The starting design is a nanobody modelled against a largely helical face of an N-acetyltransferase from Mycobacteroides abscessus. All structures and outcomes here are computed, so prediction rather than experiment settles each verdict.

The target: MESLTDDHVLDGFTCGDDAMDQWLHGTARRANRSGSAAVTVCTHPVEGVVGFFALASHEVRGVDITNSDRAGLRIVPATLLARMGLSTHLRGDGLGAELLVEALRYAVVASGAVGSRLLVVDAKNEALAEWYQRMDFKRSKSDTLRLYMTMSTARGAVDTLAELAGPGA

The starting nanobody: EVQLVESGGGLVQAGGSLGLSCSASGLKLSGSINGWYRQAPGKQREFVARISLSRGTKYADTVKGRFTISRDNAKNTVYLQMNSLKPEDTAVYYCSSEDFLNEHYWGQGTLVTVSS

The predicted pose of the binder on its target:
Amino acid sequence: MESLTDDHVLDGFTCGDDAMDQWLHGTARRANRSGSAAVTVCTHPVEGVVGFFALASHEVRGVDITNSDRAGLRIVPATLLARMGLSTHLRGDGLGAELLVEALRYAVVASGAVGSRLLVVDAKNEALAEWYQRMDFKRSKSDTLRLYMTMSTARGAVDTLAELAGPGA
Amino acid sequence: EVQLVESGGGLVQAGGSLGLSCSASGLKLSGSINGWYRQAPGKQREFVARISLSRGTKYADTVKGRFTISRDNAKNTVYLQMNSLKPEDTAVYYCSSEDFLNEHYWGQGTLVTVSS
Repeated sequence: MESLTDDHVLDGFTCGDDAMDQWLHGTARRANRSGSAAVTVCTHPVEGVVGFFALASHEVRGVDITNSDRAGLRIVPATLLARMGLSTHLRGDGLGAELLVEALRYAVVASGAVGSRLLVVDAKNEALAEWYQRMDFKRSKSDTLRLYMTMSTARGAVDTLAELAGPGA
Repeated sequence: EVQLVESGGGLVQAGGSLGLSCSASGLKLSGSINGWYRQAPGKQREFVARISLSRGTKYADTVKGRFTISRDNAKNTVYLQMNSLKPEDTAVYYCSSEDFLNEHYWGQGTLVTVSS
């Protein structure tokens, strides 16, 4: 996993979603350079870029979430997992689970530096929203395709995973 | 290559207990929804239990209070503890994993037979 650079070759990458592919090919480098998103890529020694995710700062209105989760804030600071994609020719190799774990780990680490109470995900459709809901995310009241989890919960899940990586991970 | 391998099946008397395990290779179980399904002879495969990222669990009504799913992330293994077993629990039990891309992975199954 590494930050997106101008040296990465993206031309052959497809995740099977045209909008996602177009964003990666046309916008991701600008977003990363301008600081509107932090784009991380997964590289394979032979295949090149095989996956990516994008994190951004975000705000959630307190009225869109439960009272306990908003902690009295009208505007709740958050980290958004805005985009996540995996190369179609590497589907079925277990990399989808790995990509999610790494995206969560990066978000939790970032929240230690910037102060972020929630982790937010965008689901492109109802099926993905239901999957996130089964992964312990809660739906936002105003947009049921936007889901959230407290960073405390996310940290607990990630800290268990970090013990597997050992020192220097 | 992804492999899910179930173990722990066997013959047990009604009222007894049995622990199943599912070891995964090539797949991080913690990054997916892990579950147990079962299929009795002549019946369709049915949901038994699932466990999620922060270890949230769900059970079929027919096994609530008797079965417990758990996961050991260090061993990359998911478990199903089955207590108070009944003859109707007789089935082949399958371990499953589902990631955010709708990729489903299945084990080969382990047979559990509960005699009366």

Residues are numbered sequentially along each chain, not by an antibody scheme. The binder's CDR3 lies between target Trp131 and the loop from Arg91 to Gly94. CDR2 sits by target Met135 and Asp136, while CDR1 reaches target Glu98, Trp131 and Leu161. This design is the current lead until a mutant beats it.

Binder Ser54 hydrogen-bonds to target Asp136, and binder Tyr105 rests on target Gly92 and hydrogen-bonds to the Gly94 backbone. Which way does S54R+Y105L shift predicted affinity? Sharply downward. The mutant has no reliable pose, so contacts cannot explain the result, though leucine lacks tyrosine's hydrogen-bonding hydroxyl.

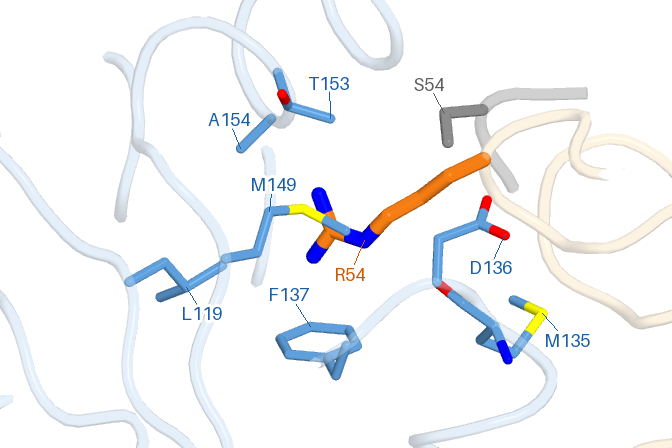
S54R near target Asp136 and Thr153, overlaid on the earlier pose, with the old side chain gray, the new orange and target residues blue. The close-ups each come from a single predicted structure, whose polar contacts are dashed; the text goes by what most predictions agree on, which may be fewer bonds.

Binder Lys28 lies against target Glu98, and binder Gly56 grazes target Asp136. True or false: K28L+G56S favors predicted binding? True, and this becomes the current lead. Leu28 keeps target Glu98 and adds Val101 and Leu164, while Ser56 stays marginal. Burying a hydrophobic side chain probably helps, though neither substitution is tested alone.

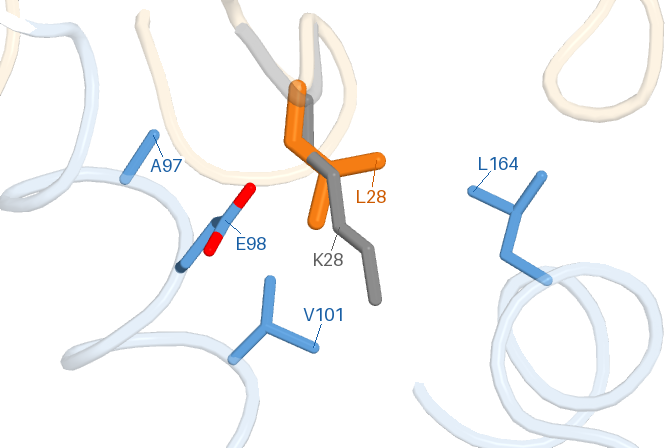
K28L beside target Glu98, Val101 and Leu164.

Binder Ile33 touches target Trp131, Arg134 and Met135, while binder Asn102 has no lasting contact. Might I33L+N102L make a weaker binder? No, it is predicted to be stronger, and both substitutions are carried forward. Leu33 keeps the same neighbors, and Leu102 reaches target Ala127, Leu128 and Trp131. That added nonpolar contact is a plausible source of the gain.

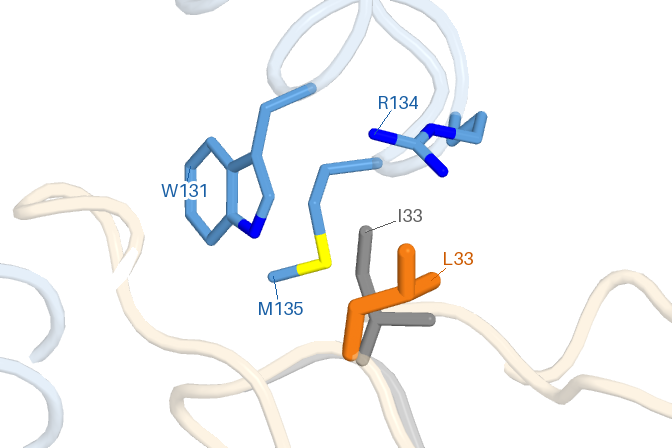
I33L against target Trp131, Arg134 and Met135.

Binder Leu28 meets target Glu98 and Val101, binder Leu33 the Trp131 patch, binder Phe100 target Met84, Gly96, Leu99 and Trp131, and binder Glu103 target Arg91 and Gly92. Where does L28V+L33R+F100A+E103D send affinity? Far down, by prediction. Binder Asp103 makes a salt bridge with target Arg91, but Val28 and Ala100 lose much of their packing, and Arg33 brings positive charge near target Arg134. Repulsion and lost hydrophobic contact may outweigh the bridge.

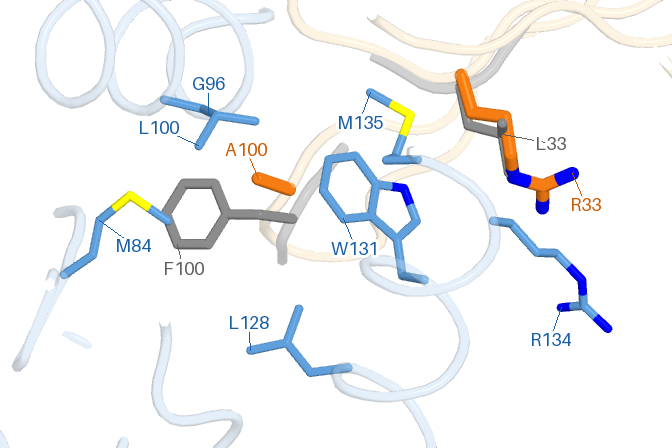
F100A and L33R near target Met84, Trp131 and Arg134.

Binder Leu53 nestles among target Leu104, Met135 and Ala157, and binder Leu101 touches target Leu86 and Arg91. True or false: L53F+L101F improves modelled binding? False; it disfavors it. Phe101 adds target Gly85 and Gly96, but Phe53 trades target Met135 for Met149, and binder Ser52 and Ser54 each lose a hydrogen bond to target Asp136. The ring at 53 may displace CDR2.

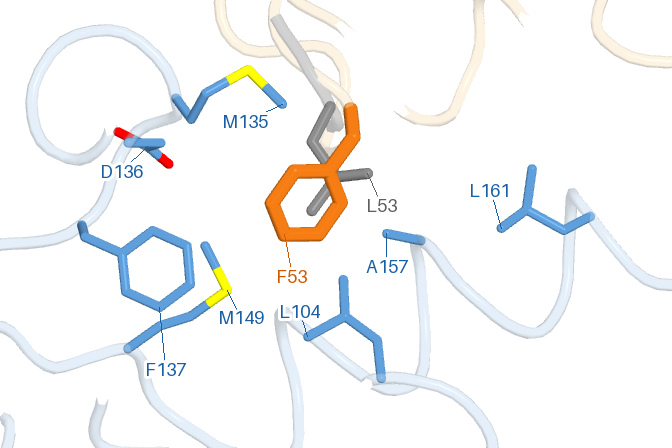
L53F among target Leu104, Met135, Met149 and Ala157.

Binder Ser52 touches target Met135 and hydrogen-bonds to Asp136, next to binder Leu53 in its pocket. Would S52L+L53V weaken binding? Yes, greatly, the prediction says. Leu52 cannot make the side-chain hydrogen bond, Val53 falls short of target Leu104, and binder Ser54 loses its backbone bond to target Asp136. Both polar anchoring and pocket filling seem to suffer.

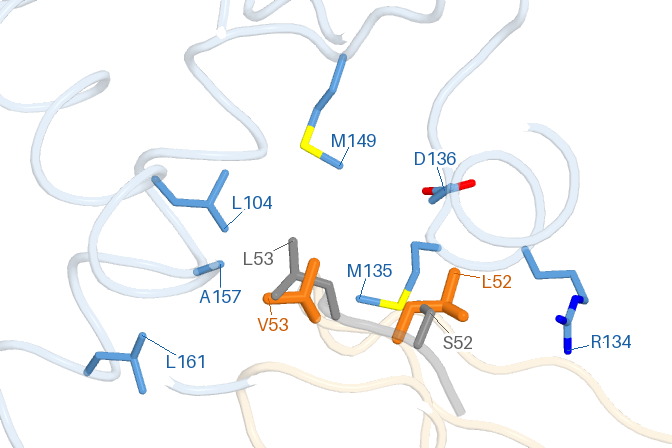
L53V and S52L near target Leu104, Met135 and Asp136.

Binder Gly26 skims target Asp93 and Gly94, and binder Ser30 touches target Leu161. In which direction does G26A+S30I move affinity? Downward, as computed. Ile30 adds target Val101, Ala157 and Thr160, but binder Leu27 shifts, and binder Leu28 loses target Glu98 and Val101. CDR1 seems to rearrange, perhaps because alanine restricts the backbone more than glycine does.

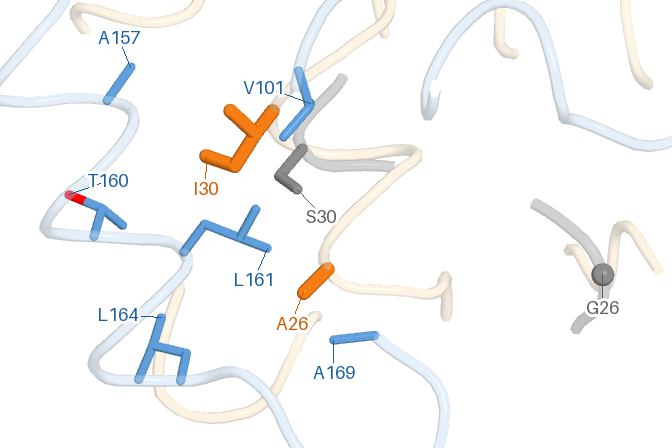
S30I and G26A with target Val101, Ala157, Thr160 and Leu161.

Binder Ser54 holds target Asp136 through backbone and side chain, while binder Arg55 brushes target Thr160. True or false: S54K+R55N favors binding? False; predicted binding weakens. Lys54 keeps the backbone bond and reaches target Thr153, but forms no salt bridge, and Asn55 makes no sustained contact. Target Asp136 may prefer a nearby hydroxyl to a long, flexible cation.

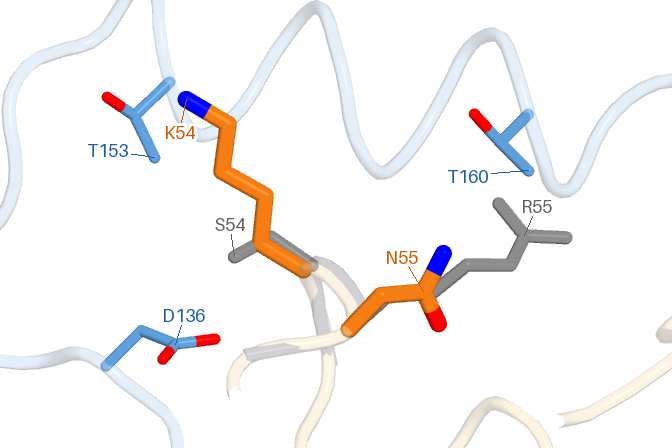
S54K and R55N near target Asp136, Thr153 and Thr160.

Binder Leu102 lies on target Ala127, Leu128 and Trp131, and binder Tyr105 holds the loop at target Gly92 and Gly94. Is L102P+Y105L a weaker binder? Yes, it is predicted to be much weaker, with no dependable pose to inspect. Y105L has now appeared twice with this result, which casts suspicion on it, though proline could also distort CDR3.

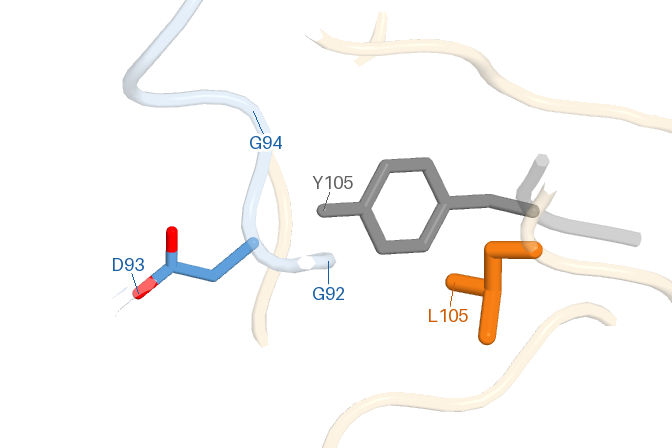
Y105L beside target Gly92, Asp93 and Gly94.

Binder Gly31 only grazes the target around Val101, binder Leu53 fills its pocket, and binder Phe100 and Leu101 span target Trp131, Met84 and Leu86. Which way does G31L+L53F+F100P+L101F shift affinity? Steeply downward in the prediction. Leu31 and Phe101 gain hydrophobic contacts, and Pro100 stays on target Trp131. Yet Phe53 loses target Leu104, which Leu31 now touches, and binder Ser54 loses its backbone bond. Crowding by Leu31 and Phe53 is a possible cause.

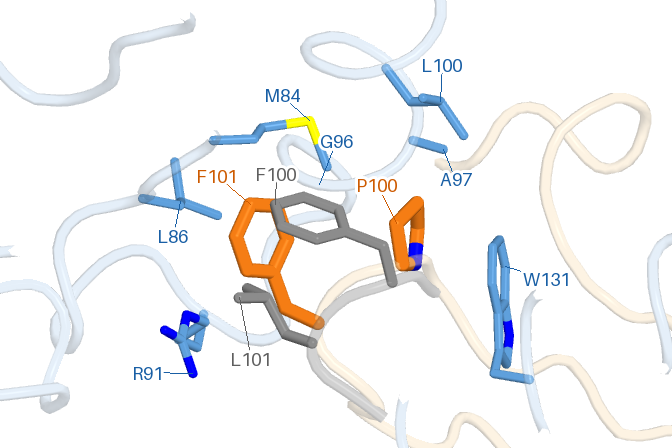
F100P and L101F near target Met84, Leu86, Arg91 and Trp131.

Binder Ser30 touches target Leu161, binder Ser54 bonds to target Asp136, and binder Phe100 and Leu101 sit as before. True or false: S30I+S54T+F100P+L101F favors binding? True, by prediction, and it becomes the current lead. Ile30 stays on target Leu161, and Thr54 keeps a hydrogen bond to target Asp136 while adding Thr153. Pro100 fits against target Met84, Gly96, Ala97, Leu100 and Trp131, and Phe101 spreads from the target's Met84–Leu86 strand to Arg91, Gly96 and Leu99. The previous mutant shares this CDR3 pair, so any benefit from it appears to depend on the other loops.

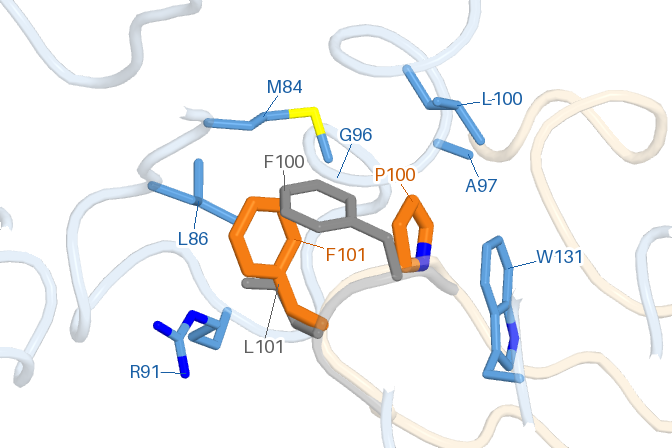
F100P and L101F with target Met84, Leu86, Gly96, Leu100 and Trp131.

Binder Leu28 contacts target Glu98 and Val101, and binder Ser56 just reaches target Asp136. Might L28V+S56H weaken binding? No, predicted binding is about equivalent, and the current lead stays. Val28 exchanges target Val101 for Ala97, and His56 leans on target Asp136. These positions seem fairly tolerant, unless the effects cancel.

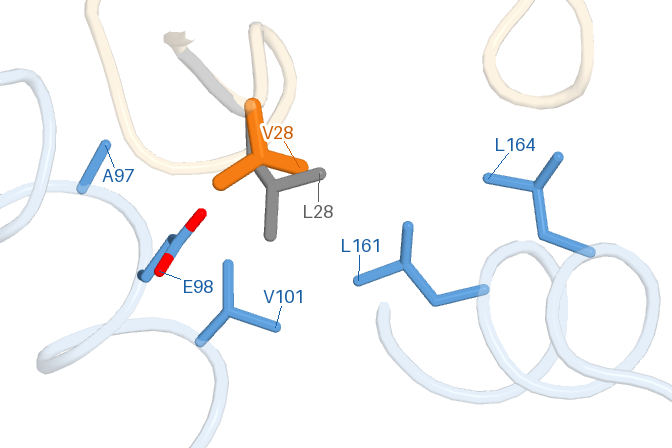
L28V near target Ala97, Glu98 and Val101.

Binder Gly26 skims target Asp93, binder Leu33 covers the Trp131 patch, binder Ser52 touches target Met135, and binder Asp99 has a backbone hydrogen bond with target Trp131. Where does G26D+L33V+S52V+D99N move affinity? Downward, as modelled. Val52 and Asn99 preserve those contacts, but Val33 loses target Arg134 and binder Leu53 loses target Met149. Looser packing may contribute, as may an acidic Asp26 near target Asp93.

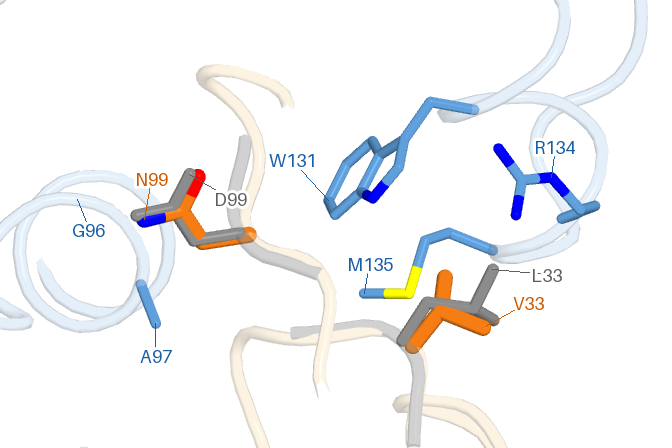
L33V and D99N by target Trp131, Arg134 and Met135.

Binder Arg50 lies against the like-charged target Arg134, binder Leu53 and Pro100 fill their hydrophobic sites, and binder Tyr105 bonds to target Gly94. True or false: R50G+L53I+P100L+Y105F favors binding? False; it is predicted to bind less well. Gly50 removes the repulsion along with the contact. Ile53 loses target Leu104 and Met149, Leu100 loses target Ala97 and Leu100, and Phe105 cannot make the hydrogen bond. Those losses probably outweigh any electrostatic relief.

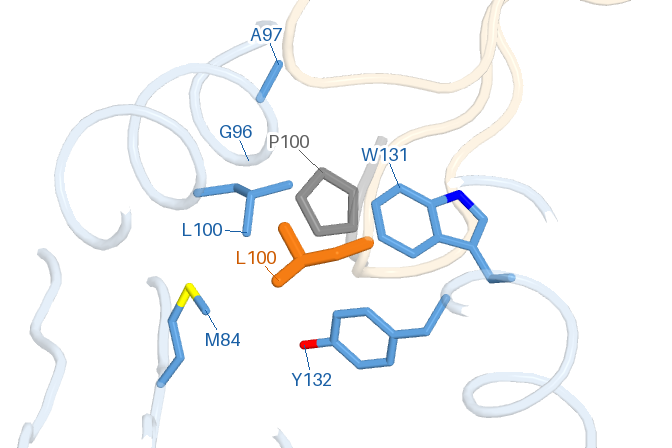
P100L near target Met84, Gly96 and Trp131.

Binder Leu33 and Pro100 both rest on target Trp131, binder Thr54 bonds to target Asp136, and binder Tyr105 to target Gly94. Would L33N+T54D+P100R+Y105H be a weaker binder? Yes, far weaker by prediction. No trustworthy pose emerges, so the cause is uncertain, but the mutant puts polar groups into hydrophobic sites and an acid beside target Asp136.

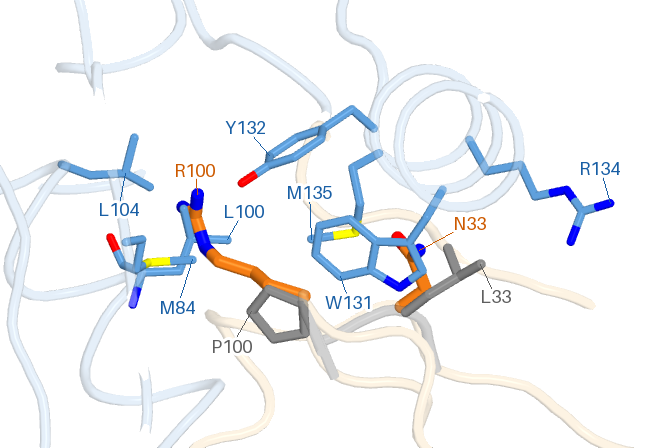
P100R and L33N near target Met84, Trp131 and Met135, overlaid on the earlier pose.

Binder Ile30 touches target Leu161, binder Leu33 the Trp131 patch, binder Phe101 the site around target Leu86, and binder Glu103 target Arg91. In which direction does I30L+L33V+F101L+E103P shift affinity? Strongly downward, as computed. Leu30 moves to target Val101 and Val33 keeps its neighbors. Leu101 and Pro103 both let go of target Arg91, and binder Asp99 loses its bond to target Trp131, suggesting that CDR3 is no longer well seated.

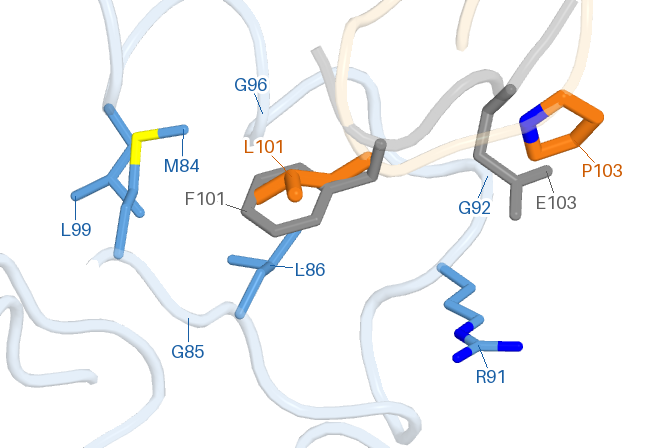
F101L and E103P near target Met84, Leu86 and Arg91.

Binder Leu28 meets target Glu98 and Val101, binder Arg50 target Arg134, binder Asp99 target Trp131, and binder Phe101 the Leu86 site. True or false: L28V+R50D+D99W+F101H favors binding? False; predicted binding falls steeply. Asp50 gains a salt bridge with target Arg134, but Val28 has only glancing contact. Trp99 takes over the target surface that binder Pro100 occupied, and His101 loses its hold entirely. The new bridge apparently cannot compensate for a displaced CDR3.

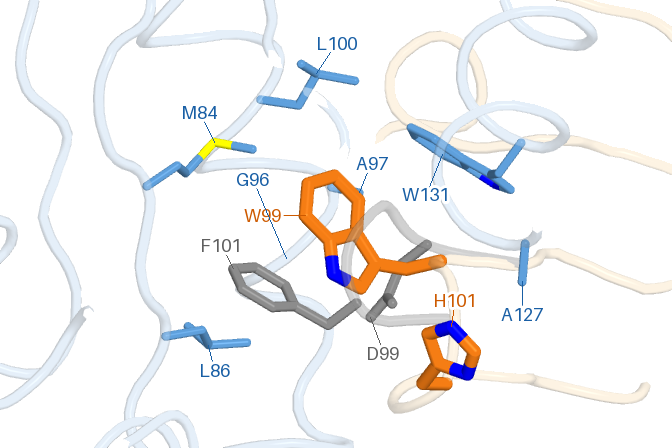
D99W and F101H near target Met84, Leu86, Leu100 and Trp131.

The best design overall therefore carries K28L+S30I+I33L+S54T+G56S+F100P+L101F+N102L. It has a confidently modelled interface and is predicted to bind far better than the start.

Its sequence: EVQLVESGGGLVQAGGSLGLSCSASGLLLIGSLNGWYRQAPGKQREFVARISLTRSTKYADTVKGRFTISRDNAKNTVYLQMNSLKPEDTAVYYCSSEDPFLEHYWGQGTLVTVSS

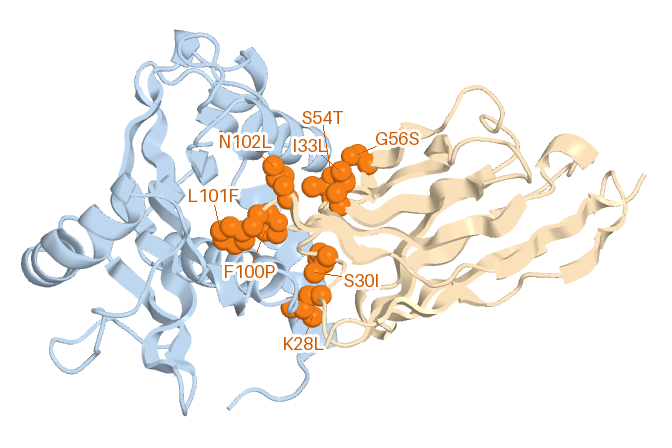
The final complex, with the target pale blue, the binder pale orange and the side chains that differ from the start as orange spheres.

What does this target want from a binder? Since substitutions always come in groups, single-position preferences are inferences. The predictions favor a hydrophobic CDR3 tip: Pro100 against target Trp131, Phe101 over target Met84, Leu86 and Arg91, and Leu102 by target Ala127. Around that tip, they favor keeping the backbone bonds from binder Glu98 and Asp99 to target Trp131, binder Glu103 on target Arg91, and binder Tyr105 bonded to target Gly94.

In CDR2 they favor Leu53 in the pocket of target Leu104, Met135, Met149 and Ala157, with a small hydroxyl side chain at binder position 54 for target Asp136. In CDR1 they favor Leu33 on target Trp131 and Met135, and aliphatic side chains at binder positions 28 and 30.

They disfavor replacing binder Leu53 or Tyr105, charge at binder position 54, polar residues at 33, 100 or 101, bulk at 31 or 99, and proline at 102 or 103. Extra contacts and new salt bridges bring no predicted gain in mutants that give up these anchors.